Biochemist: How does an antibody grip a surface that mixes acidic side chains with exposed glycines and small hydrophobic patches? That is the problem posed by this Flavobacteriaceae protein of the SMI1/KNR4 family (SUKH-1).

The target sequence is: MIQFEIENELITQEELEEFEQQLDGLKLPEDYKAHMLKYNGGITIEDYICGDNENIKFMYFLPIKYGSDTMENSLIAREDVLPINDIYIGAVRGGELCMSLGENNGSIYVFYSDGERIDLASSFTEFINGLSLM

The starting Fv, with heavy and light chains each numbered sequentially, is: VH: EVKLEESGGGLVQPGGSMKLSCATSGFDFNRFAIDWVRQSPEKGLEWVAEINNMLYDYATYYAESVKGRFTISRDDSKRRVYLQMNTLRAEDTGIYYCTGRHFLAHHLRYWGQGTLVTVSA VL: DVVMTQTPLSLPVSLGNQASISCRSSQSLVLRNGEIQLHWYLQKPGQSPKLLIYKVSKRASGVPDRFSGSGSGTDFTLKISRVEAEDLGVYFCSQLLNHRATFGSGTKLEIK

Predicted structure:
């Protein structure tokens, strides 16, 4: 089982709901919420690749409220980069780890500066289960 | 409120050195690349240097006209970017802007107000 | 280097009239996903440049809808449907692909 290191102050259910209210009616998946309540972001002790792709190195998940780079800040930053219903949830080497909140609620992909999008998982749980040691 | 504030400009002799600083706030600095762009009447807007973020190993790039003389750096804990300028020439004279773009974007989303650098004997 | 060519360099206009500024790129500005990375900045008198239009036609936050961008291939146009006094300044087209930004020489929009 993958263990995440807690790098920032943990959030409460109320603080998570405050963030969700900033999503213009969109909702976060319940499996992602459970992770965020437990870890509020997180890094891994060991190095992991995503979706068994050795070229996609997991870096970290973004925290809510507490930290130098937060989910809240990323909502503004995404406006000129991502589709309107998509958010950043973390980072990979050289790219952003993104989640769709619209029709494909909870699907996870990476996005790179050359415009490439690589779909990784249909849910947060599937994404986590797809992490492999390097 | 997003802010980029350049400092450190002024008058300097040819062959001299100067270090510019850019203090930033109000955006997720760690996900942004920072570019220096300068402006002069003769050349208009001229890109000078880029420093990327941790996800790109802080990769740096320089305009050919400044390569080997200028060094861009950043301090993520202070949310600051620096431009060390050595062996300055008259053609380096201009207003230097600190600019920010999301590291996956290709447009300069935020601009500072600029600091004037004058290289004159 | 990608050369950005703007015309005209000076554009006198009467208030209320339409203005049109052209930009041509010496190379394709298309990313892998088909997005075209041509951007416009406005520098008002005494100010730094500010993002006006990105990705050919997308207005930056706070930019009124009288500004519109269009283009395909390497030829791009910025239009102002009804010029107001606050629109005066220098307009620059730009690209920043392959870790090297280049700018057009600017078009000064001024009162006729």
């Amino acid at each position: 089982m993958i263990q995440f290191e807690i790098e920032n102050e943990l959030i409460t259910q109320e603080e998570l709901e405050e963030f969700e209210q900033q999503l213009d009616g969109l909702k976060l998946p319940e499996d992602y919420k459970a992770h965020m309540l437990k870890y509020n972001g997180g890094i891994t002790i060991e190095d992991y690749i995503c979706g068994d792709n050795e070229n996609i190195k997991f870096m970290y998940f973004l925290p809510i409220k507490y930290g130098s780079d937060t989910m809240e800040n990323s909502l503004i930053a995404r406006e000129d980069v991502l589709p309107i219903n998509d958010i950043y949830i973390g980072a990979v080497r050289g790219g952003e780890l993104c989640m769709s909140l619209g029709e494909n609620n909870g699907s996870i992909y990476v996005f790179y500066s050359d415009g490439e999008r690589i779909d990784l998982a249909s849910s947060f749980t599937e994404f986590i289960n797809g992490l492999s040691l390097m | 409120e997003v802010k980029l504030e350049e400092s450190g400009g002024g008058l300097v002799q040819p062959g001299g050195s100067m270090k510019l600083s850019c203090a930033t706030s109000g955006f997720d600095f760690n996900r942004f690349a920072i570019d220096w762009v300068r402006q002069s009447p003769e050349k208009g807007l001229e890109w000078v240097a880029e420093i990327n973020n941790m996800l790109y190993d802080y990769a740096t790039y320089y305009a050919e006209s400044v390569k080997g003389r200028f060094t861009i750096s950043r301090d993520d804990s202070k949310r600051r970017v620096y431009l060390q300028m050595n062996t300055l020439r008259a053609e380096d004279t201009g207003i230097y802007y600190c600019t920010g773009r999301h590291f996956l974007a290709h447009h300069l989303r935020y601009w500072g107000q600029g600091t004037l650098v004058t290289v004159s004997a | 280097d990608v050369v950005m060519t703007q015309t005209p360099l000076s554009l006198p206009v009467s208030l209320g009239n339409q203005a049109s500024i052209s930009c041509r790129s010496s190379q394709s500005l298309v990313l892998r996903n088909g997005e075209i990375q041509l951007h416009w900045y406005l520098q008002k008198p005494g100010q730094s440049p500010k993002l006006l239009i990105y990705k050919v036609s997308k207005r930056a936050s706070g930019v009124p809808d009288r500004f519109s961008g269009s283009g395909s291939g390497t030829d791009f146009t910025l239009k102002i449907s009804r010029v107001e006094a606050e629109d005066l300044g220098v307009y620059f087209c730009s690209q920043l692909l392959n870790h090297r930004a280049t700018f057009g020489s600017g078009t000064k929009l001024e009162i006729k």

Structural biologist: Burying a carboxylate costs hydration, which a partner must repay with charge or hydrogen bonds, while glycines leave the backbone accessible. All structures and binding outcomes here are computed predictions, with nothing measured in an assay.

Biochemist: What does heavy R109Y do in CDR-H3?

Structural biologist: It scores below the starting design. Arginine forms salt bridges with target E79 and D80 and hydrogen bonds to the backbone of I76 and A77. Tyrosine only rests against D80, so a neutral ring seems a poor match for this acidic stretch.

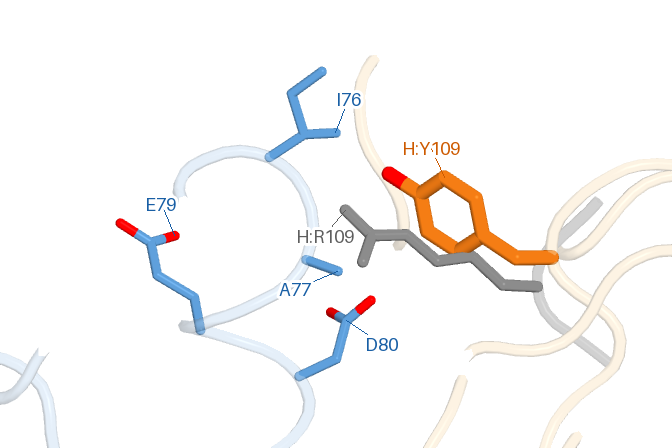
Heavy R109Y beside target I76, A77, E79 and D80, with the old side chain gray, the new one orange and target residues blue. The close-ups each come from a single predicted structure, whose polar contacts are dashed; the text goes by what most predictions agree on, which may be fewer bonds.

Biochemist: And light N33T/Y54W, in CDR-L1 and the framework?

Structural biologist: Predicted binding is sharply reduced. Originally light N33 touches target G115 and light Y54 lies against D80. The mutant cannot be placed reliably on the target, so there are no new contacts to interpret, and neither mutation can be singled out.

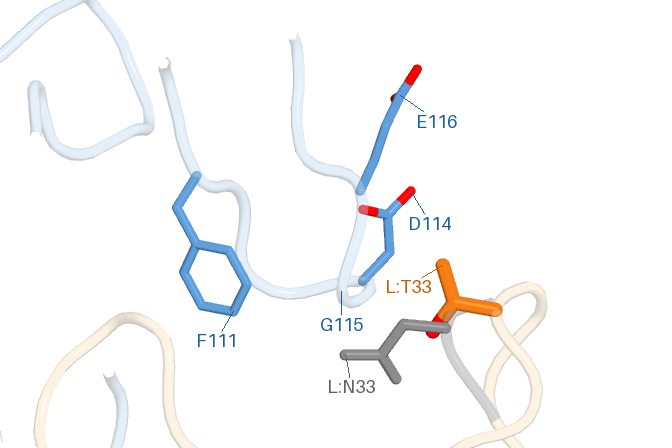
Light N33T near target F111, D114, G115 and E116.

Biochemist: What about light K55L in CDR-L2?

Structural biologist: That mutant is less likely to bind, by the model. Lysine donates a hydrogen bond to the backbone of target D80. Leucine has no side-chain donor and makes no lasting contact, which probably explains the decline. Heavy N30 also loses touch with target D69.

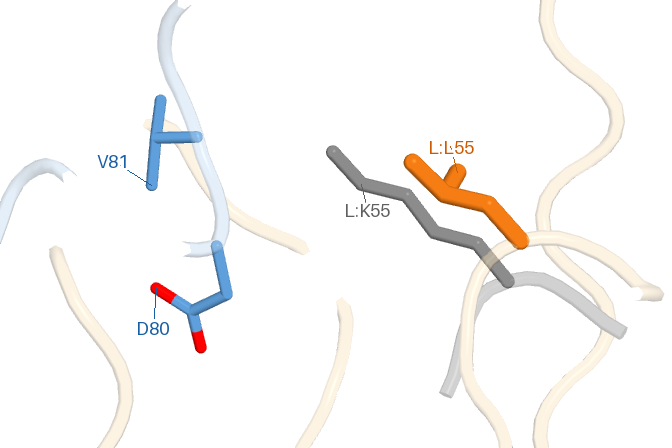
Light K55L near target D80 and V81.

Biochemist: How does heavy D28E fare in CDR-H1?

Structural biologist: It outperforms the start in silico and becomes the current lead. Both acids lie against target N73. Elsewhere, light L31 gains contact with target G115, while heavy N30 loses D69 and heavy R31 loses its bond to the G90 backbone. These shifts do not clearly explain the gain.

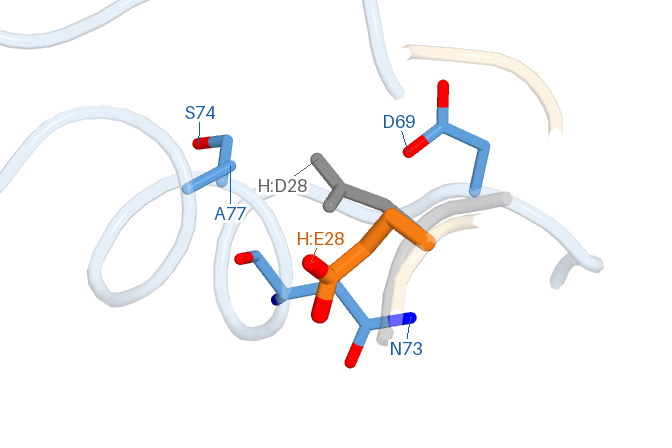
Heavy D28E near target D69, N73, S74 and A77.

Biochemist: What happens with heavy E28D/N30L, in the same loop?

Structural biologist: Predicted binding is improved, making this the current lead. Where heavy N30 only grazed target S68, leucine nestles against S68 and D69, and heavy R31 regains its G90 bond. The restored aspartate still touches N73, though it sits near the like-charged D69. This mutant differs from the start only by heavy N30L, so the leucine earns the gain over that design, probably through closer packing.

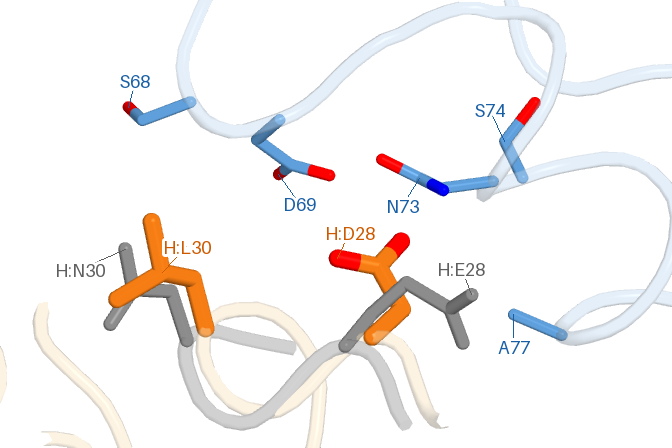
Heavy E28D/N30L near target S68, D69, N73, S74 and A77.

Biochemist: And heavy L55I/Y56A in CDR-H2?

Structural biologist: The pair is predicted to boost binding, and both mutations carry forward into the current lead. Isoleucine keeps leucine's contact with target A91 and its backbone hydrogen bond to G94, but trades M59 for G94 and G95. Alanine gives up the tyrosine's contact with G94. A beta-branched side chain may fit this glycine stretch better, though the two effects cannot be separated.

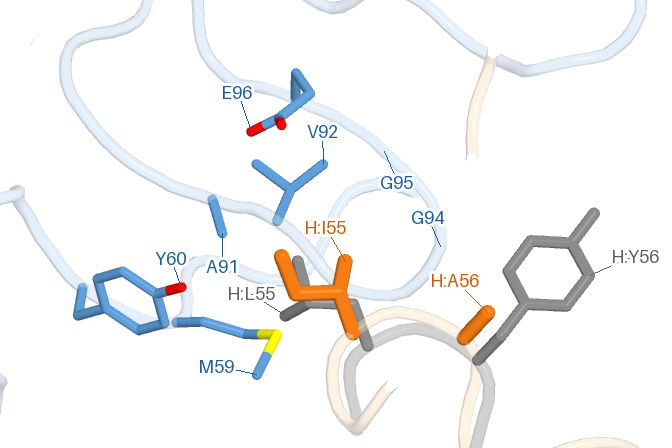
Heavy L55I/Y56A near target M59, A91, G94 and G95.

Biochemist: What does heavy L104P do in CDR-H3?

Structural biologist: It underperforms the current lead in silico. Leucine covers target E96, F111, Y112 and S113, whereas proline exchanges Y112 for V81. Other contacts rearrange, with heavy R31 and R79 losing their bonds to the target backbone. Proline's rigid ring may reshape the loop unfavorably.

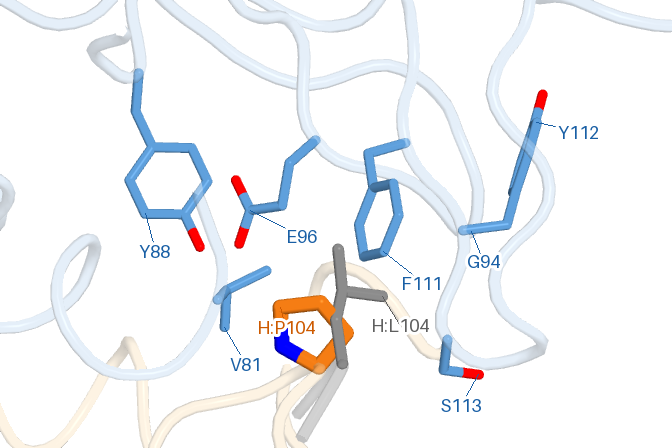
Heavy L104P near target V81, E96, F111, Y112 and S113.

Biochemist: How about heavy R109K?

Structural biologist: Predicted binding is essentially unchanged, so the current lead keeps arginine. Lysine preserves the salt bridges to target E79 and D80 but drops the bond to the I76 backbone. Set beside the tyrosine mutant, this suggests that positive charge matters more here than arginine's particular shape.

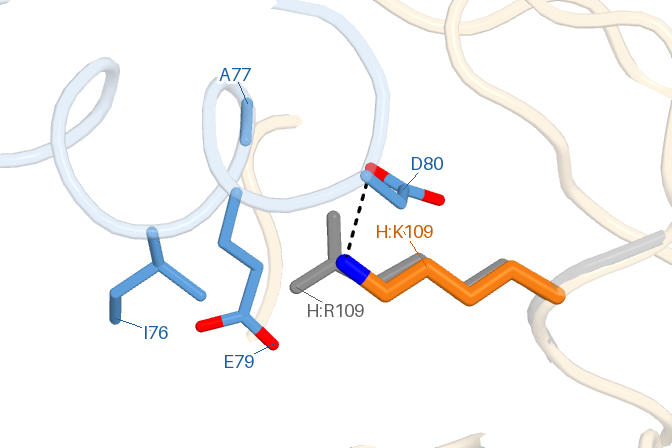
Heavy R109K near target I76, A77, E79 and D80.

Biochemist: And heavy H107K with light K55I?

Structural biologist: Together they score below the current lead. Heavy H107 hydrogen bonds to target D80, and its lysine replacement makes a salt bridge and a backbone bond there. However, light I55 abandons the D80 backbone, and heavy H102 loses its bond to target E96. The result echoes light K55L, but the heavy mutation's own effect remains unknown.

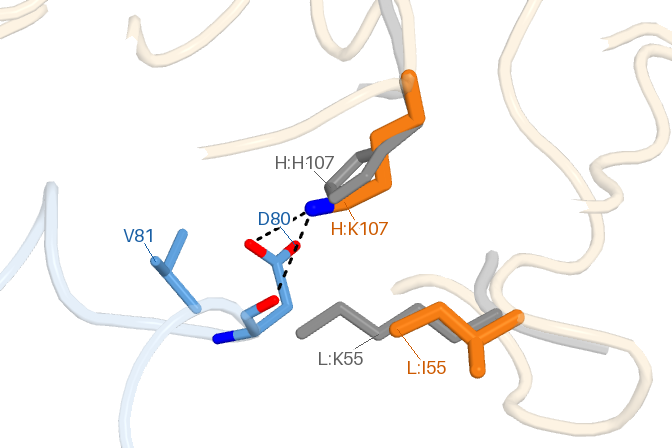
Heavy H107K and light K55I near target D80 and V81.

Biochemist: What comes of heavy H106S/R109N?

Structural biologist: It is far less likely to bind, by the model. Heavy H106 lies against target S113 and bonds to its backbone, while the shorter serine makes no stable contact. Asparagine hydrogen bonds to target D80 but cannot replace the arginine's salt bridges to E79 and D80. Losses on both flanks of CDR-H3 plausibly add up.

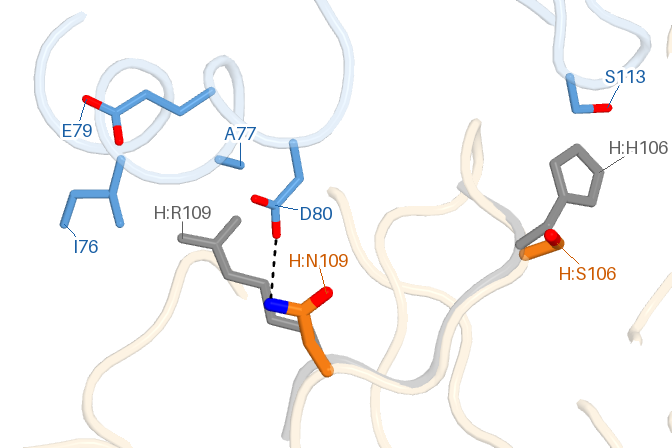
Heavy H106S/R109N near target I76, A77, E79, D80 and S113.

Biochemist: What about heavy F103S, in that same loop?

Structural biologist: This mutation is predicted to diminish binding greatly. The phenylalanine lies over target G95 and E96, whereas serine merely brushes E96 and S113. Heavy H102 also loses its bond to E96. Glycine lets a flat ring approach the backbone closely, and serine probably leaves that surface uncovered.

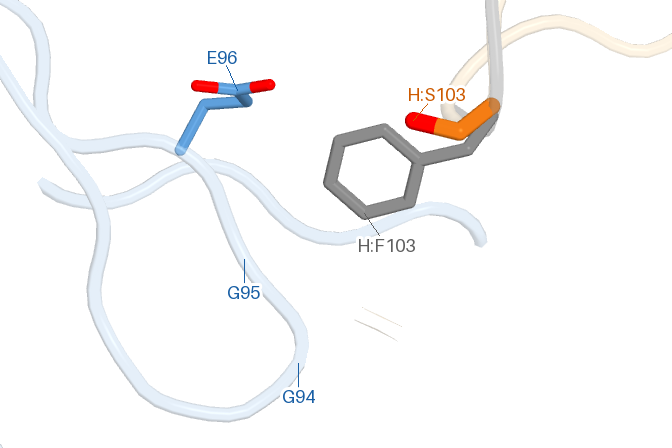
Heavy F103S near target G94, G95 and E96.

Biochemist: And the flanking positions, heavy H102Q/L104R?

Structural biologist: That mutant scores far below the current lead. Heavy H102 fits against target A77 and V81 and hydrogen bonds to Y88 and E96, while heavy L104 covers the patch around F111. No trustworthy bound arrangement emerges for the mutant. Losing the imidazole or putting charge on that patch could each be responsible.

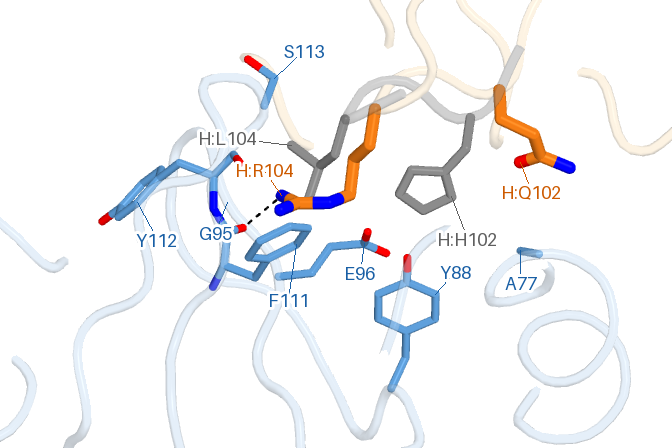
Heavy H102Q/L104R near target A77, Y88, E96, F111 and Y112.

Biochemist: How does heavy R31S behave in CDR-H1?

Structural biologist: Predicted binding is reduced. Arginine bridges target D69 and E96, touches L62, and hydrogen bonds to Y60 and the G90 backbone. Serine only skims D69, and heavy H102 lets go of E96. The long, charged side chain appears to hold this polar network together.

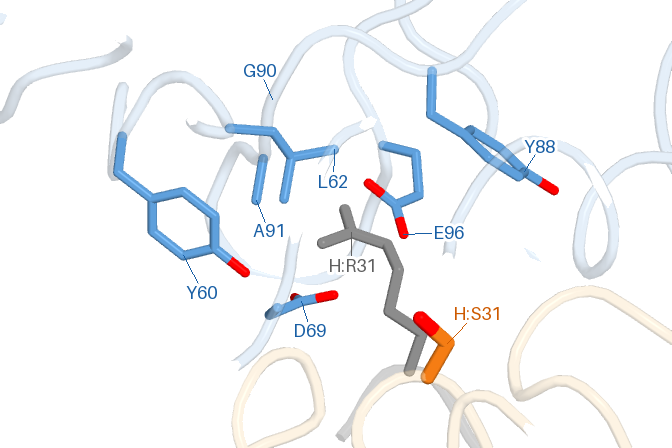
Heavy R31S near target Y60, L62, D69, G90 and E96.

Biochemist: What about heavy L104V with light N33K?

Structural biologist: The combination underperforms the current lead in silico. Valine reaches the same target residues as leucine, but lysine has only a glancing contact with G115, where asparagine sat snugly. Light R32 loses its backbone bond to target D114, and light K55 its bond to D80. That hints at a disturbed light chain, although the smaller valine may contribute.

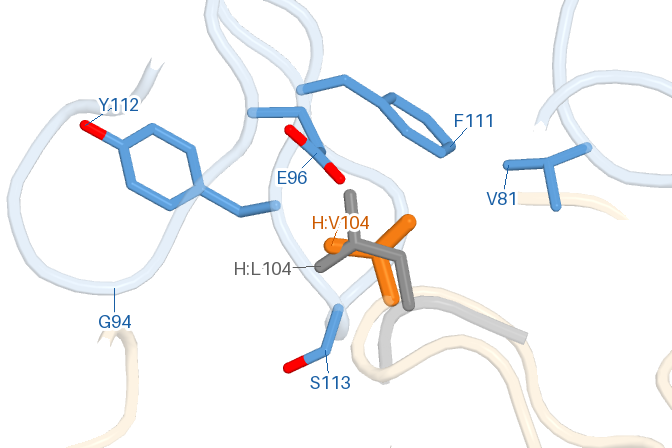
Heavy L104V near target V81, E96, F111, Y112 and S113.

Biochemist: And heavy R31Y/L104I?

Structural biologist: It scores far below the current lead. Tyrosine still touches target L62 and D69 but loses the arginine's salt bridges and hydrogen bonds. Isoleucine keeps leucine's contacts and adds target V81, while heavy H102 loses its bonds to Y88 and E96. As with heavy R31S, a broken polar network is a likely cause, though isoleucine's share is unresolved.

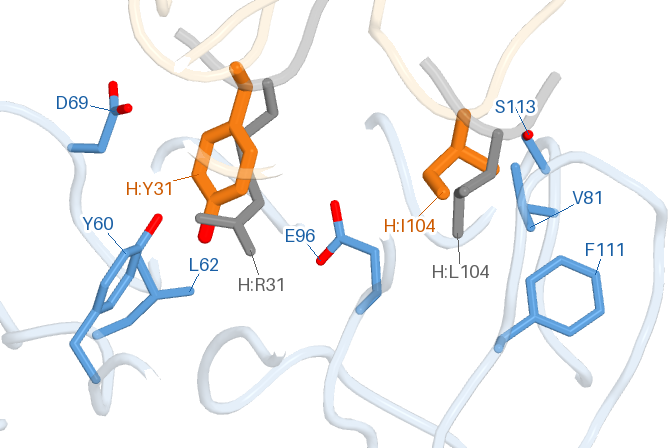
Heavy R31Y/L104I near target Y60, L62, D69, V81, E96 and F111.

Biochemist: Which design comes out best overall?

Structural biologist: The one with heavy N30L/L55I/Y56A and the original light chain. Its interface is modelled with confidence, and its predicted binding is much improved over the start.

Its sequence is: VH: EVKLEESGGGLVQPGGSMKLSCATSGFDFLRFAIDWVRQSPEKGLEWVAEINNMIADYATYYAESVKGRFTISRDDSKRRVYLQMNTLRAEDTGIYYCTGRHFLAHHLRYWGQGTLVTVSA VL: DVVMTQTPLSLPVSLGNQASISCRSSQSLVLRNGEIQLHWYLQKPGQSPKLLIYKVSKRASGVPDRFSGSGSGTDFTLKISRVEAEDLGVYFCSQLLNHRATFGSGTKLEIK

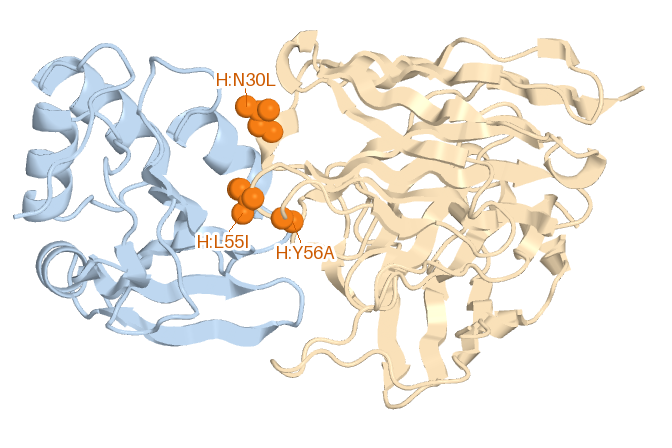
The final complex, with the target pale blue, the binder pale orange and side chains that differ from the start as orange spheres.

Biochemist: So what does this target want from a binder?

Structural biologist: The predictions favor positive charges facing its acids: arginine at heavy 31 for target D69 and E96, and arginine or lysine at heavy 109 for E79 and D80. They also favor lysine at light 55, bonding to the D80 backbone. Light R32 pairs with target D114 and E116, and heavy D57 with R93, though neither is varied.

Around those charges, the predictions favor close packing: phenylalanine at heavy 103 over target G95, leucine at heavy 104 against F111 and Y112, leucine at heavy 30, and isoleucine with alanine at heavy 55 and 56. Heavy H102, H106 and H107 supply hydrogen bonds and seem worth keeping, although they change only in paired mutations.

The predictions disfavor neutral replacements at heavy 31, heavy 109 and light 55, serine at heavy 103 and proline at heavy 104. Adding positive charge is no general remedy on this acidic surface, since every mutant that brings it to a new position scores lower, albeit always alongside another mutation.